Side-chain swaps in an antibody Fv against Peptidase S24

The target is Peptidase S24 from Azospirillum.

Target sequence: MQWPLPVIARPCPVIQVEALVSAGFPSPAADYVEGRIDLTEVLVPHPSSTFTLRVVGHSMVRAGIHDGDFAIVDRSLVARHDDVVVAALDGELVCKRLLRRSGRVYLVAESDDPAYRPIEVTDRDSFEIWGVVTATIRMHRR

Starting Fv, numbered sequentially along each chain: VH: QVQLVQSGAEVKKPGASVKVSCKASGYTFTKYFMHWVRQAPGQGLEWMGYIQPKFSVAKYNEKFKGKATMTSDTSASTAYMELSSLRSDDTAVYYCARQNQLEGDLDYWGQGTTVTVSS VL: DIVMTQSPSTLSASVGDRVTITCKASQSIRDELAWYQQKPGKAPKLLISDADYLQSGVPSRFSGSGSGTEFTLTISSLQPDDFATYFCQQSKPEPLTFGQGTKLEIK

Folding the sequences together gives this model.
Amino acid sequence: MQWPLPVIARPCPVIQVEALVSAGFPSPAADYVEGRIDLTEVLVPHPSSTFTLRVVGHSMVRAGIHDGDFAIVDRSLVARHDDVVVAALDGELVCKRLLRRSGRVYLVAESDDPAYRPIEVTDRDSFEIWGVVTATIRMHRR
Amino acid sequence: QVQLVQSGAEVKKPGASVKVSCKASGYTFTKYFMHWVRQAPGQGLEWMGYIQPKFSVAKYNEKFKGKATMTSDTSASTAYMELSSLRSDDTAVYYCARQNQLEGDLDYWGQGTTVTVSS
Amino acid sequence: DIVMTQSPSTLSASVGDRVTITCKASQSIRDELAWYQQKPGKAPKLLISDADYLQSGVPSRFSGSGSGTEFTLTISSLQPDDFATYFCQQSKPEPLTFGQGTKLEIK
């Protein structure tokens, strides 16, 4: 994980096309609704507590989170069972699925690689939820 | 030795406001969420919302938006809840309660602050 | 909002009895349910989290069970200190909601 960076909250309005995009061209006579959304409001509802991190490694690929993605992390949210979280563990930040059952807490990878084993963190002094991952951004082409 | 010590009882007239304090000790104040829960006389418990002190982000039960304002002073390790435009049905005991990092774990509670609204 | 319904509202029992309090959720909350004990004039005290996880310092005669929509709190051998009001609370979605309470009285 790269060092977390706070989000700079500036308006980012973009046009949202409400028609379904399919193969081929939209009909010139097709009615579609264009609106504007503010990407900052969609992705960053709590700017003062929101950070971005660059994902490193492959432990979350089955969650659709890949090496090089940007994770949007909100530190003001209560972490829930089944959230993707950034946790501080043994002095490192890790991105994992949070599982909680019967007072036990686990950090679980979302990967087919059996080398990623569940980590029980119940009452572990070196464990802290750093924030909840609310979105990821994968760049295809710049 | 986590302790949450709340401010004393308040008697107010309708239309007034009141600010209840909750001073925390025995833990790192900014690492935990502070919830507010009320209990009207002879009634059950009702969740009002919480504040995350590190970032000063509050989240409210929709029922109490506009009625309650939750703030904190991290240098004083103190959470506050202000109630505005008081009515007689705001008469209740108001508790602060700490949540660790995960939901469903209100592990320490203040002693409660009785707010009485009467004409 | 998830409605939490407790039964019974009042329960009369004697020292040494086994008592059971039921809590129903209006929709599934998995095991994300806590139980609290409240004595008159006092703040609630957390007894059980995650439906069945007993908090430190809580006597082992208390136990919880259930998942989904139905949950129970059991006191296996009632002691004089156990006469109180008991609340369940769900935390799966906000707003957090409590059951209406079950008052456990001495017979």

Every structure and binding effect described here is inferred by computation rather than observed in an experiment.

For the heavy-chain F55Y + Q101W mutant, binding to the target probably deteriorates sharply. In the starting design, heavy-chain F55 in CDR-H2 rests against target S49, F51 and R75, while heavy-chain Q101 in CDR-H3 hydrogen-bonds to the backbone of target A79 and I129. The mutant cannot be placed reliably on the target. Tryptophan may be too bulky, or the added tyrosine hydroxyl may fit poorly, but the two effects cannot be separated. The starting design remains the running best.

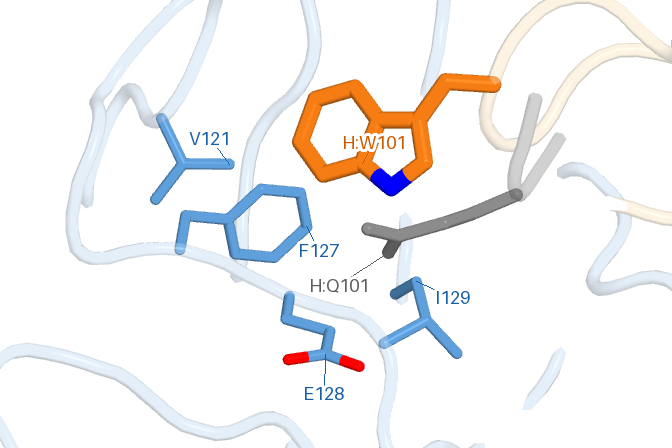
Heavy-chain Q101W is laid onto the earlier pose, with the old side chain gray, the new one orange, and target V121, F127, E128 and I129 blue. The close-ups each come from a single predicted structure, whose polar contacts are dashed; the text counts only contacts that most of the models share.

Heavy-chain F55L is predicted to weaken binding greatly. Again no trustworthy pose emerges. Leucine is still hydrophobic, but it lacks the flat ring that can lie against target F51 and R75, and the starting design may depend on that broad contact.

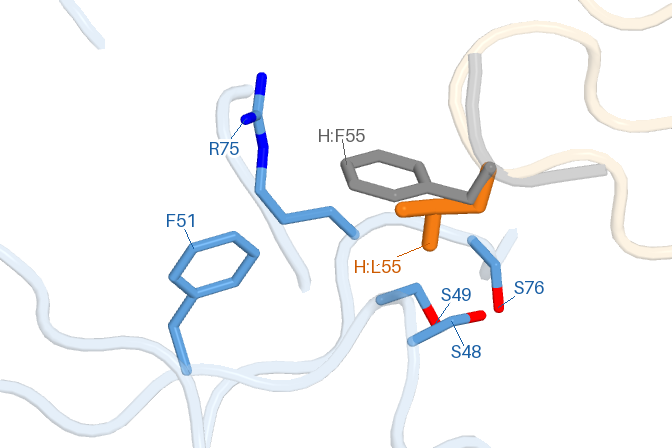
Heavy-chain F55L is overlaid on the earlier pose beside target S48, S49, F51, R75 and S76.

Taken alone, the heavy-chain E103A mutant may well bind more tightly than the running best, according to the prediction. The CDR-H3 glutamate forms a salt bridge with target R80 and backbone hydrogen bonds with target A79 and R100. Alanine keeps only the bond to R100. Heavy-chain Q101 also loses its bond to target A79, while heavy-chain Y50 gains one to the backbone of target V78. A salt bridge does not always repay the cost of stripping water from its charges, and the smaller residue may let the interface settle differently. E103A is carried forward.

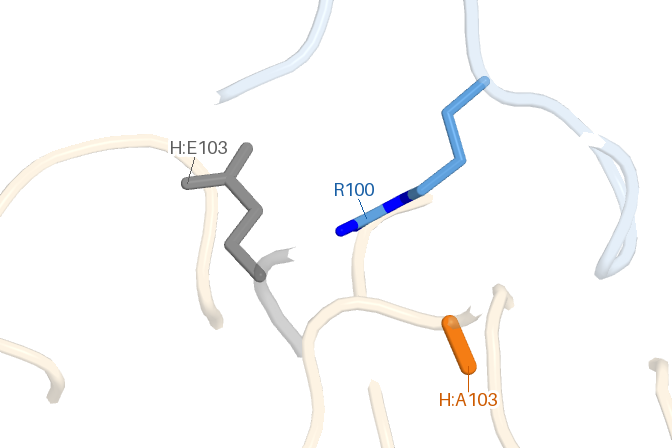
Heavy-chain E103A appears near target R100, with the old binder laid onto the new pose.

Heavy-chain A103Y + light-chain E94Y yields a binder expected to grip the target about as firmly as the running best. Heavy-chain Y103 keeps the backbone bond to target R100 and reaches target G103, touching it and bonding to its backbone. In CDR-L3, light-chain E94 gives up its salt bridge with target R80, and the tyrosine only grazes target V78 and R80. A gain and a loss may be cancelling. Neither swap is kept.

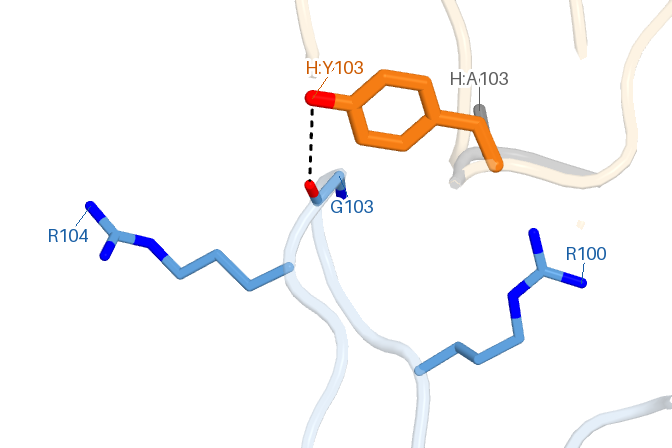
Heavy-chain A103Y is shown with target R100, G103 and R104.

Heavy-chain F55L is assessed again, now alongside E103A, and its predicted binding is on par with that of the running best. Leucine still meets target S49 and R75 but loses F51, and heavy-chain Y50 gains a bond to the backbone of target S76. A swap that is very costly in the starting design is tolerated here, perhaps because E103A steadies the rest of the interface. The running best keeps its phenylalanine.

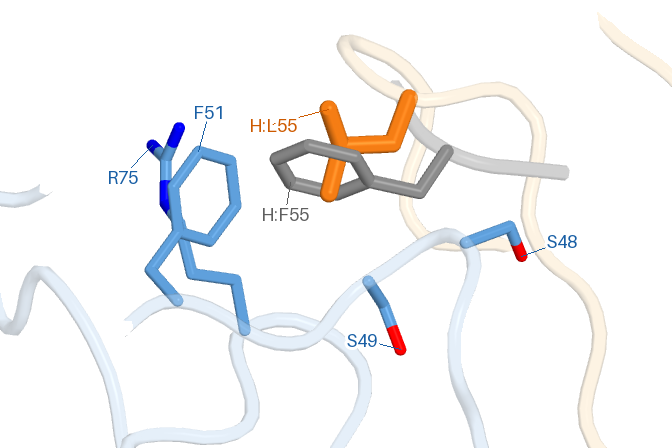
Heavy-chain F55L is shown with target S48, S49, F51 and R75.

Predicted affinity for heavy-chain F33L + light-chain S91W is severely compromised. Heavy-chain F33 in CDR-H1 covers target S76, L77 and V78, and light-chain S91 in CDR-L3 hydrogen-bonds to target R80 and R100. With both changed, the Fv finds no dependable placement. Lost ring contact at one site and crowding at the other are both plausible causes.

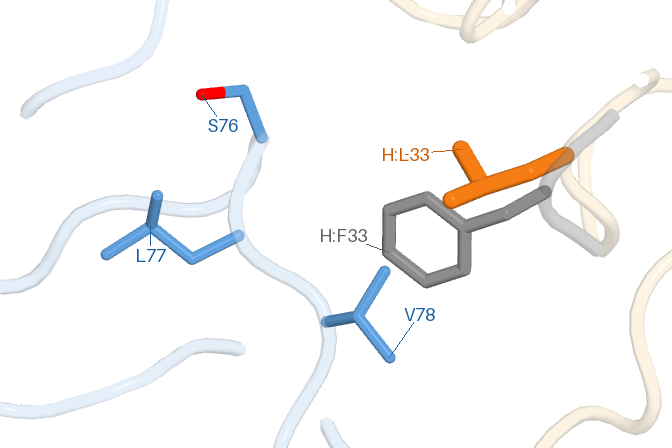
Heavy-chain F33L is drawn beside target S76, L77 and V78.

For the heavy-chain F55K mutant, modelled binding deteriorates steeply. The ring that meets target S49, F51 and R75 is gone, and no convincing pose is found. Lysine would bring a positive charge close to R75, which may explain why it is rejected in the same background that tolerates neutral leucine.

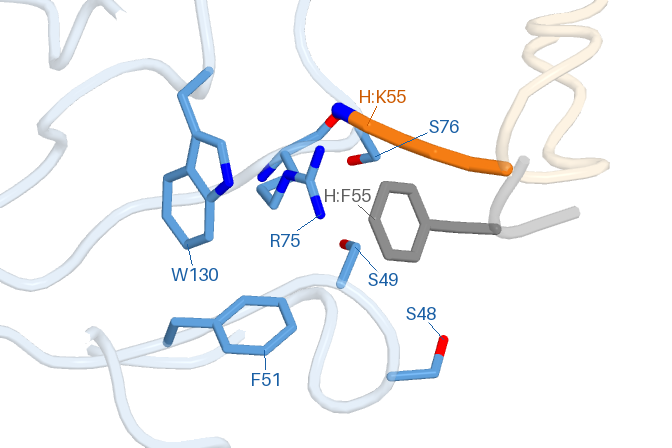
Heavy-chain F55K is shown among target S48, S49, F51, R75, S76 and W130.

Light-chain R30H leaves predicted binding essentially unchanged. The CDR-L1 arginine lies against target H81 and hydrogen-bonds to it and to the backbone of target R100. Histidine keeps the contact with H81 but neither bond. Those bonds seem to add little, as is common where water can take their place. The swap is not adopted.

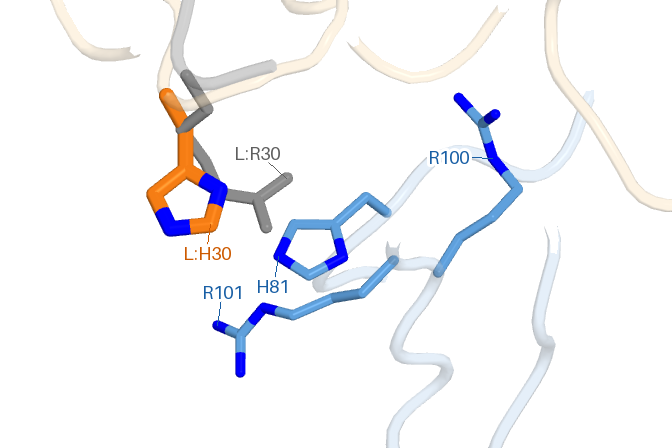
Light-chain R30H is shown with target H81, R100 and R101.

The heavy-chain V57L + light-chain E32I mutant is expected to bind far less tightly than the running best. Heavy-chain V57 in CDR-H2 sits against target H46 and S76, and light-chain E32 in CDR-L1 forms a salt bridge with target R100. The mutant's position on the target is too uncertain to read. Isoleucine cannot pair with a charge, and leucine needs more room than valine, so either swap could be responsible.

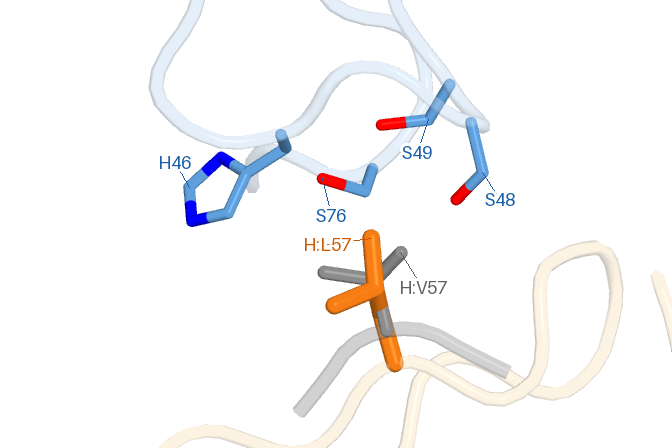
Heavy-chain V57L is drawn with target H46, S48, S49 and S76.

Heavy-chain V57M yields a binder predicted to grip the target less firmly than the running best. Methionine touches target H46 and S76 just as valine does, but heavy-chain Y50 loses its bond to the backbone of target V78. The longer side chain may nudge CDR-H2 out of position, so that the cost appears at another residue.

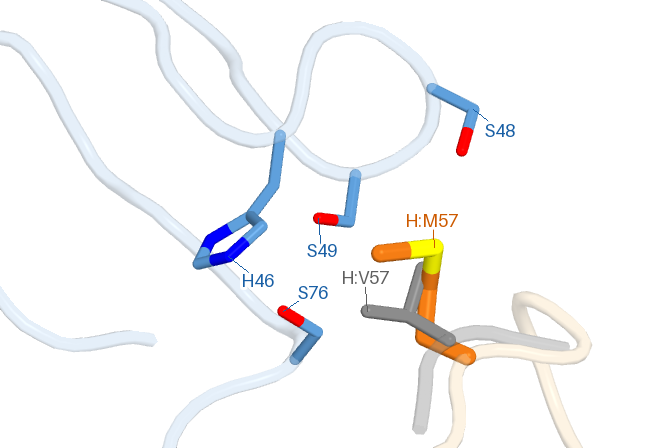
Heavy-chain V57M is drawn with target H46, S48, S49 and S76.

For light-chain S91K, computed binding is stronger than that of the running best. Serine's hydrogen bonds to target R80 and R100 disappear, and lysine only brushes R80. Light-chain D50 loses its salt bridge with target R100, while heavy-chain L102 gains a backbone bond to that arginine. These contacts do not readily explain the gain, especially with a positive charge added near arginines. S91K joins E103A in the running best.

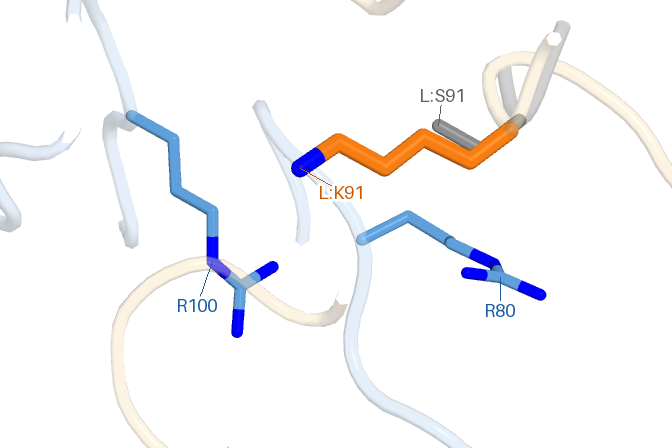
Light-chain S91K is shown with target R80 and R100.

Modelled affinity for heavy-chain Y32W + V57L is heavily compromised. Heavy-chain Y32 in CDR-H1 touches and hydrogen-bonds to target R124, whereas tryptophan makes no lasting contact. Leucine keeps valine's contacts with target H46 and S76, but the bond from heavy-chain Y50 to target V78 is lost, as it is with V57M. That repeat suggests limited room at heavy-chain position 57, although the tryptophan may share the blame.

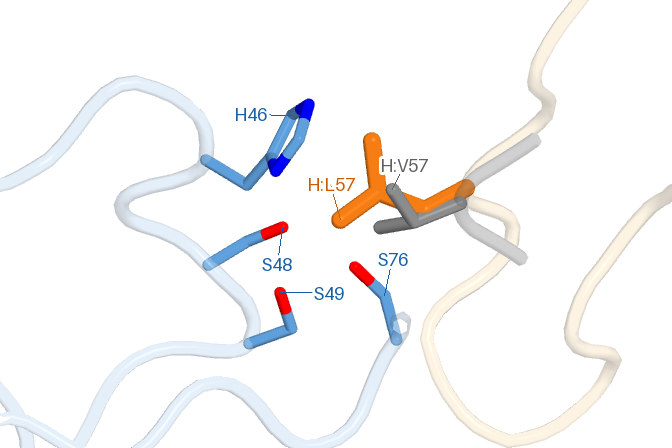
Heavy-chain V57L appears beside target H46, S48, S49 and S76.

For the light-chain E94Y mutant, binding probably deteriorates by a wide margin. In the current running best the glutamate only skims target R80. Tyrosine lies more fully against that arginine, yet heavy-chain Y50 again loses its bond to target V78, so the ring may gain local contact by disturbing the wider fit. The earlier neutral mutant containing E94Y also has heavy-chain A103Y and lacks light-chain S91K, and either difference could account for the contrast.

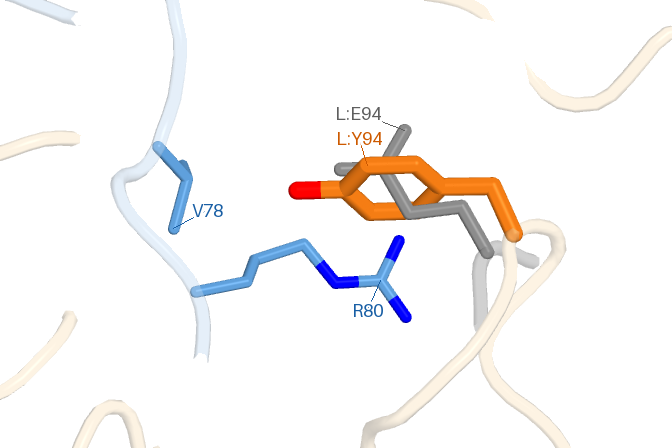
Light-chain E94Y is shown with target V78 and R80.

Heavy-chain Q52E greatly weakens predicted binding. The CDR-H2 glutamine rests on target S76, whereas glutamate forms a salt bridge with target R75. Across the interface, light-chain D50 regains its salt bridge with target R100, but light-chain D50, D52 and Y53 all lose contact with target S102. The new charge pair may pull the Fv into a position that loosens CDR-L2.

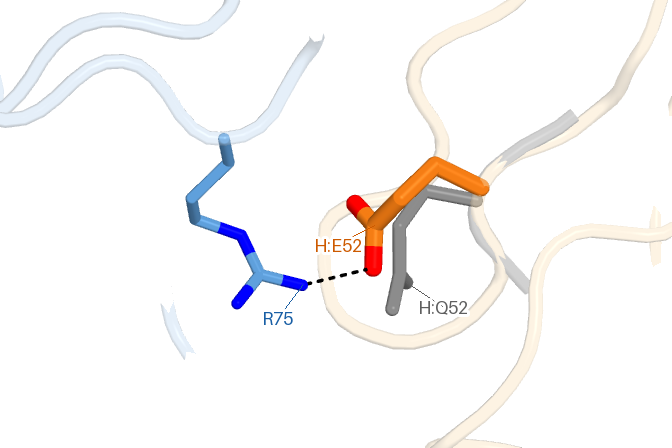
Heavy-chain Q52E appears near target R75, with the old binder laid onto the new pose.

The heavy-chain Y50I + K54W mutant is predicted to bind less tightly than the running best. Heavy-chain Y50 both leans on target V78 and bonds to its backbone, while isoleucine has no hydroxyl and hardly reaches it. Replacing heavy-chain K54 removes a positive charge near target R75, but tryptophan finds no stable partner. Any relief from repulsion seems too small to offset what is lost.

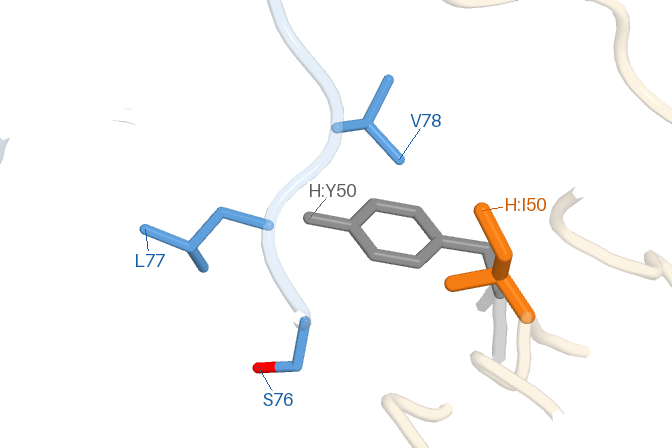
Heavy-chain Y50I is drawn with target S76, L77 and V78.

Heavy-chain A103Q + light-chain R30S yields a binder expected to grip the target more firmly than the running best. Alanine here makes only a glancing contact with target R100, whereas glutamine reaches target G103 and bonds to its backbone, as tyrosine does at this position. Light-chain S30 gives up arginine's bonds to target H81 and R100 and just grazes target R101. Meanwhile heavy-chain Q101 gains contact with target E128 and a bond to the backbone of target I129. A better-seated CDR-H3 is a plausible explanation, but neither swap is tested alone. Both are carried forward.

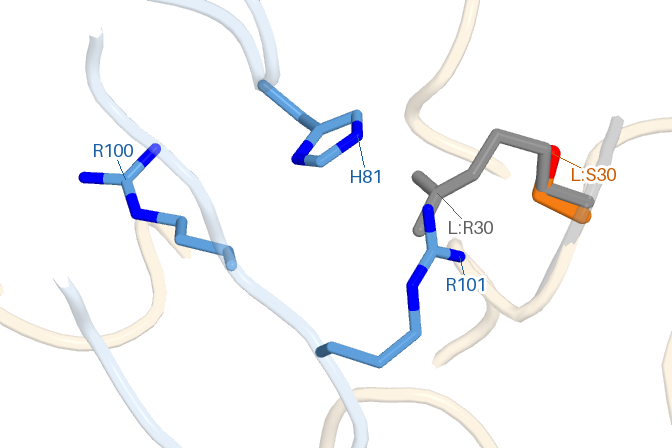
Light-chain R30S is shown with target H81, R100 and R101.

The overall best design differs from the start by heavy-chain E103Q + light-chain R30S + light-chain S91K. It is predicted to bind far better than the starting Fv, and its interface is modelled with confidence.

Final sequence: VH: QVQLVQSGAEVKKPGASVKVSCKASGYTFTKYFMHWVRQAPGQGLEWMGYIQPKFSVAKYNEKFKGKATMTSDTSASTAYMELSSLRSDDTAVYYCARQNQLQGDLDYWGQGTTVTVSS VL: DIVMTQSPSTLSASVGDRVTITCKASQSISDELAWYQQKPGKAPKLLISDADYLQSGVPSRFSGSGSGTEFTLTISSLQPDDFATYFCQQKKPEPLTFGQGTKLEIK

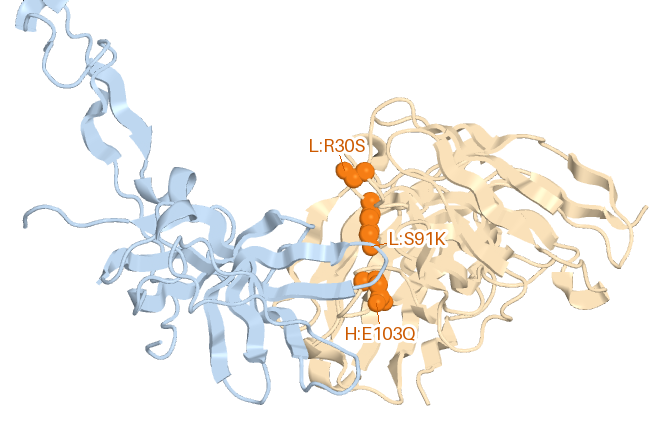
The whole final complex is shown with the target pale blue, the binder pale orange, and the side chains that differ from the start as orange spheres.

Against this target, the predictions favor a heavy chain that covers target R75 to V78 with aromatic side chains. Heavy-chain F33 and Y50 lie along that stretch, although each is changed only together with another residue. The bond from Y50 to the backbone of target V78 is a useful sign of fit, since the mutants that lose it are all predicted to bind less well. Nearby on the heavy chain, position 55 suits phenylalanine, with leucine tolerated in only one of the two backgrounds tried. Position 57 suits compact valine, and position 52 suits neutral glutamine.

The predictions also favor a CDR-H3 that combines hydrophobic contact with backbone hydrogen bonds. In the final design, heavy-chain L102 lies against target V105, V121 and F127, while uncharged heavy-chain Q101 and Q103 bond to the backbone of target I129 and G103. Light-chain D31, D50 and Y53 hold target R101 to G103 with acidic and aromatic side chains. Light-chain position 30 does not need arginine, and lysine is preferred to serine at light-chain position 91 for reasons that remain unclear.

The swaps the predictions disfavor are lysine at heavy-chain 55, glutamate at heavy-chain 52, longer side chains at heavy-chain 57, and tyrosine on its own at light-chain 94. Every mutant that adds a tryptophan also fares worse, though always with a second swap present. Overall, the predictions favor close fit and hydrogen bonds to the target's backbone over extra salt bridges to its arginines.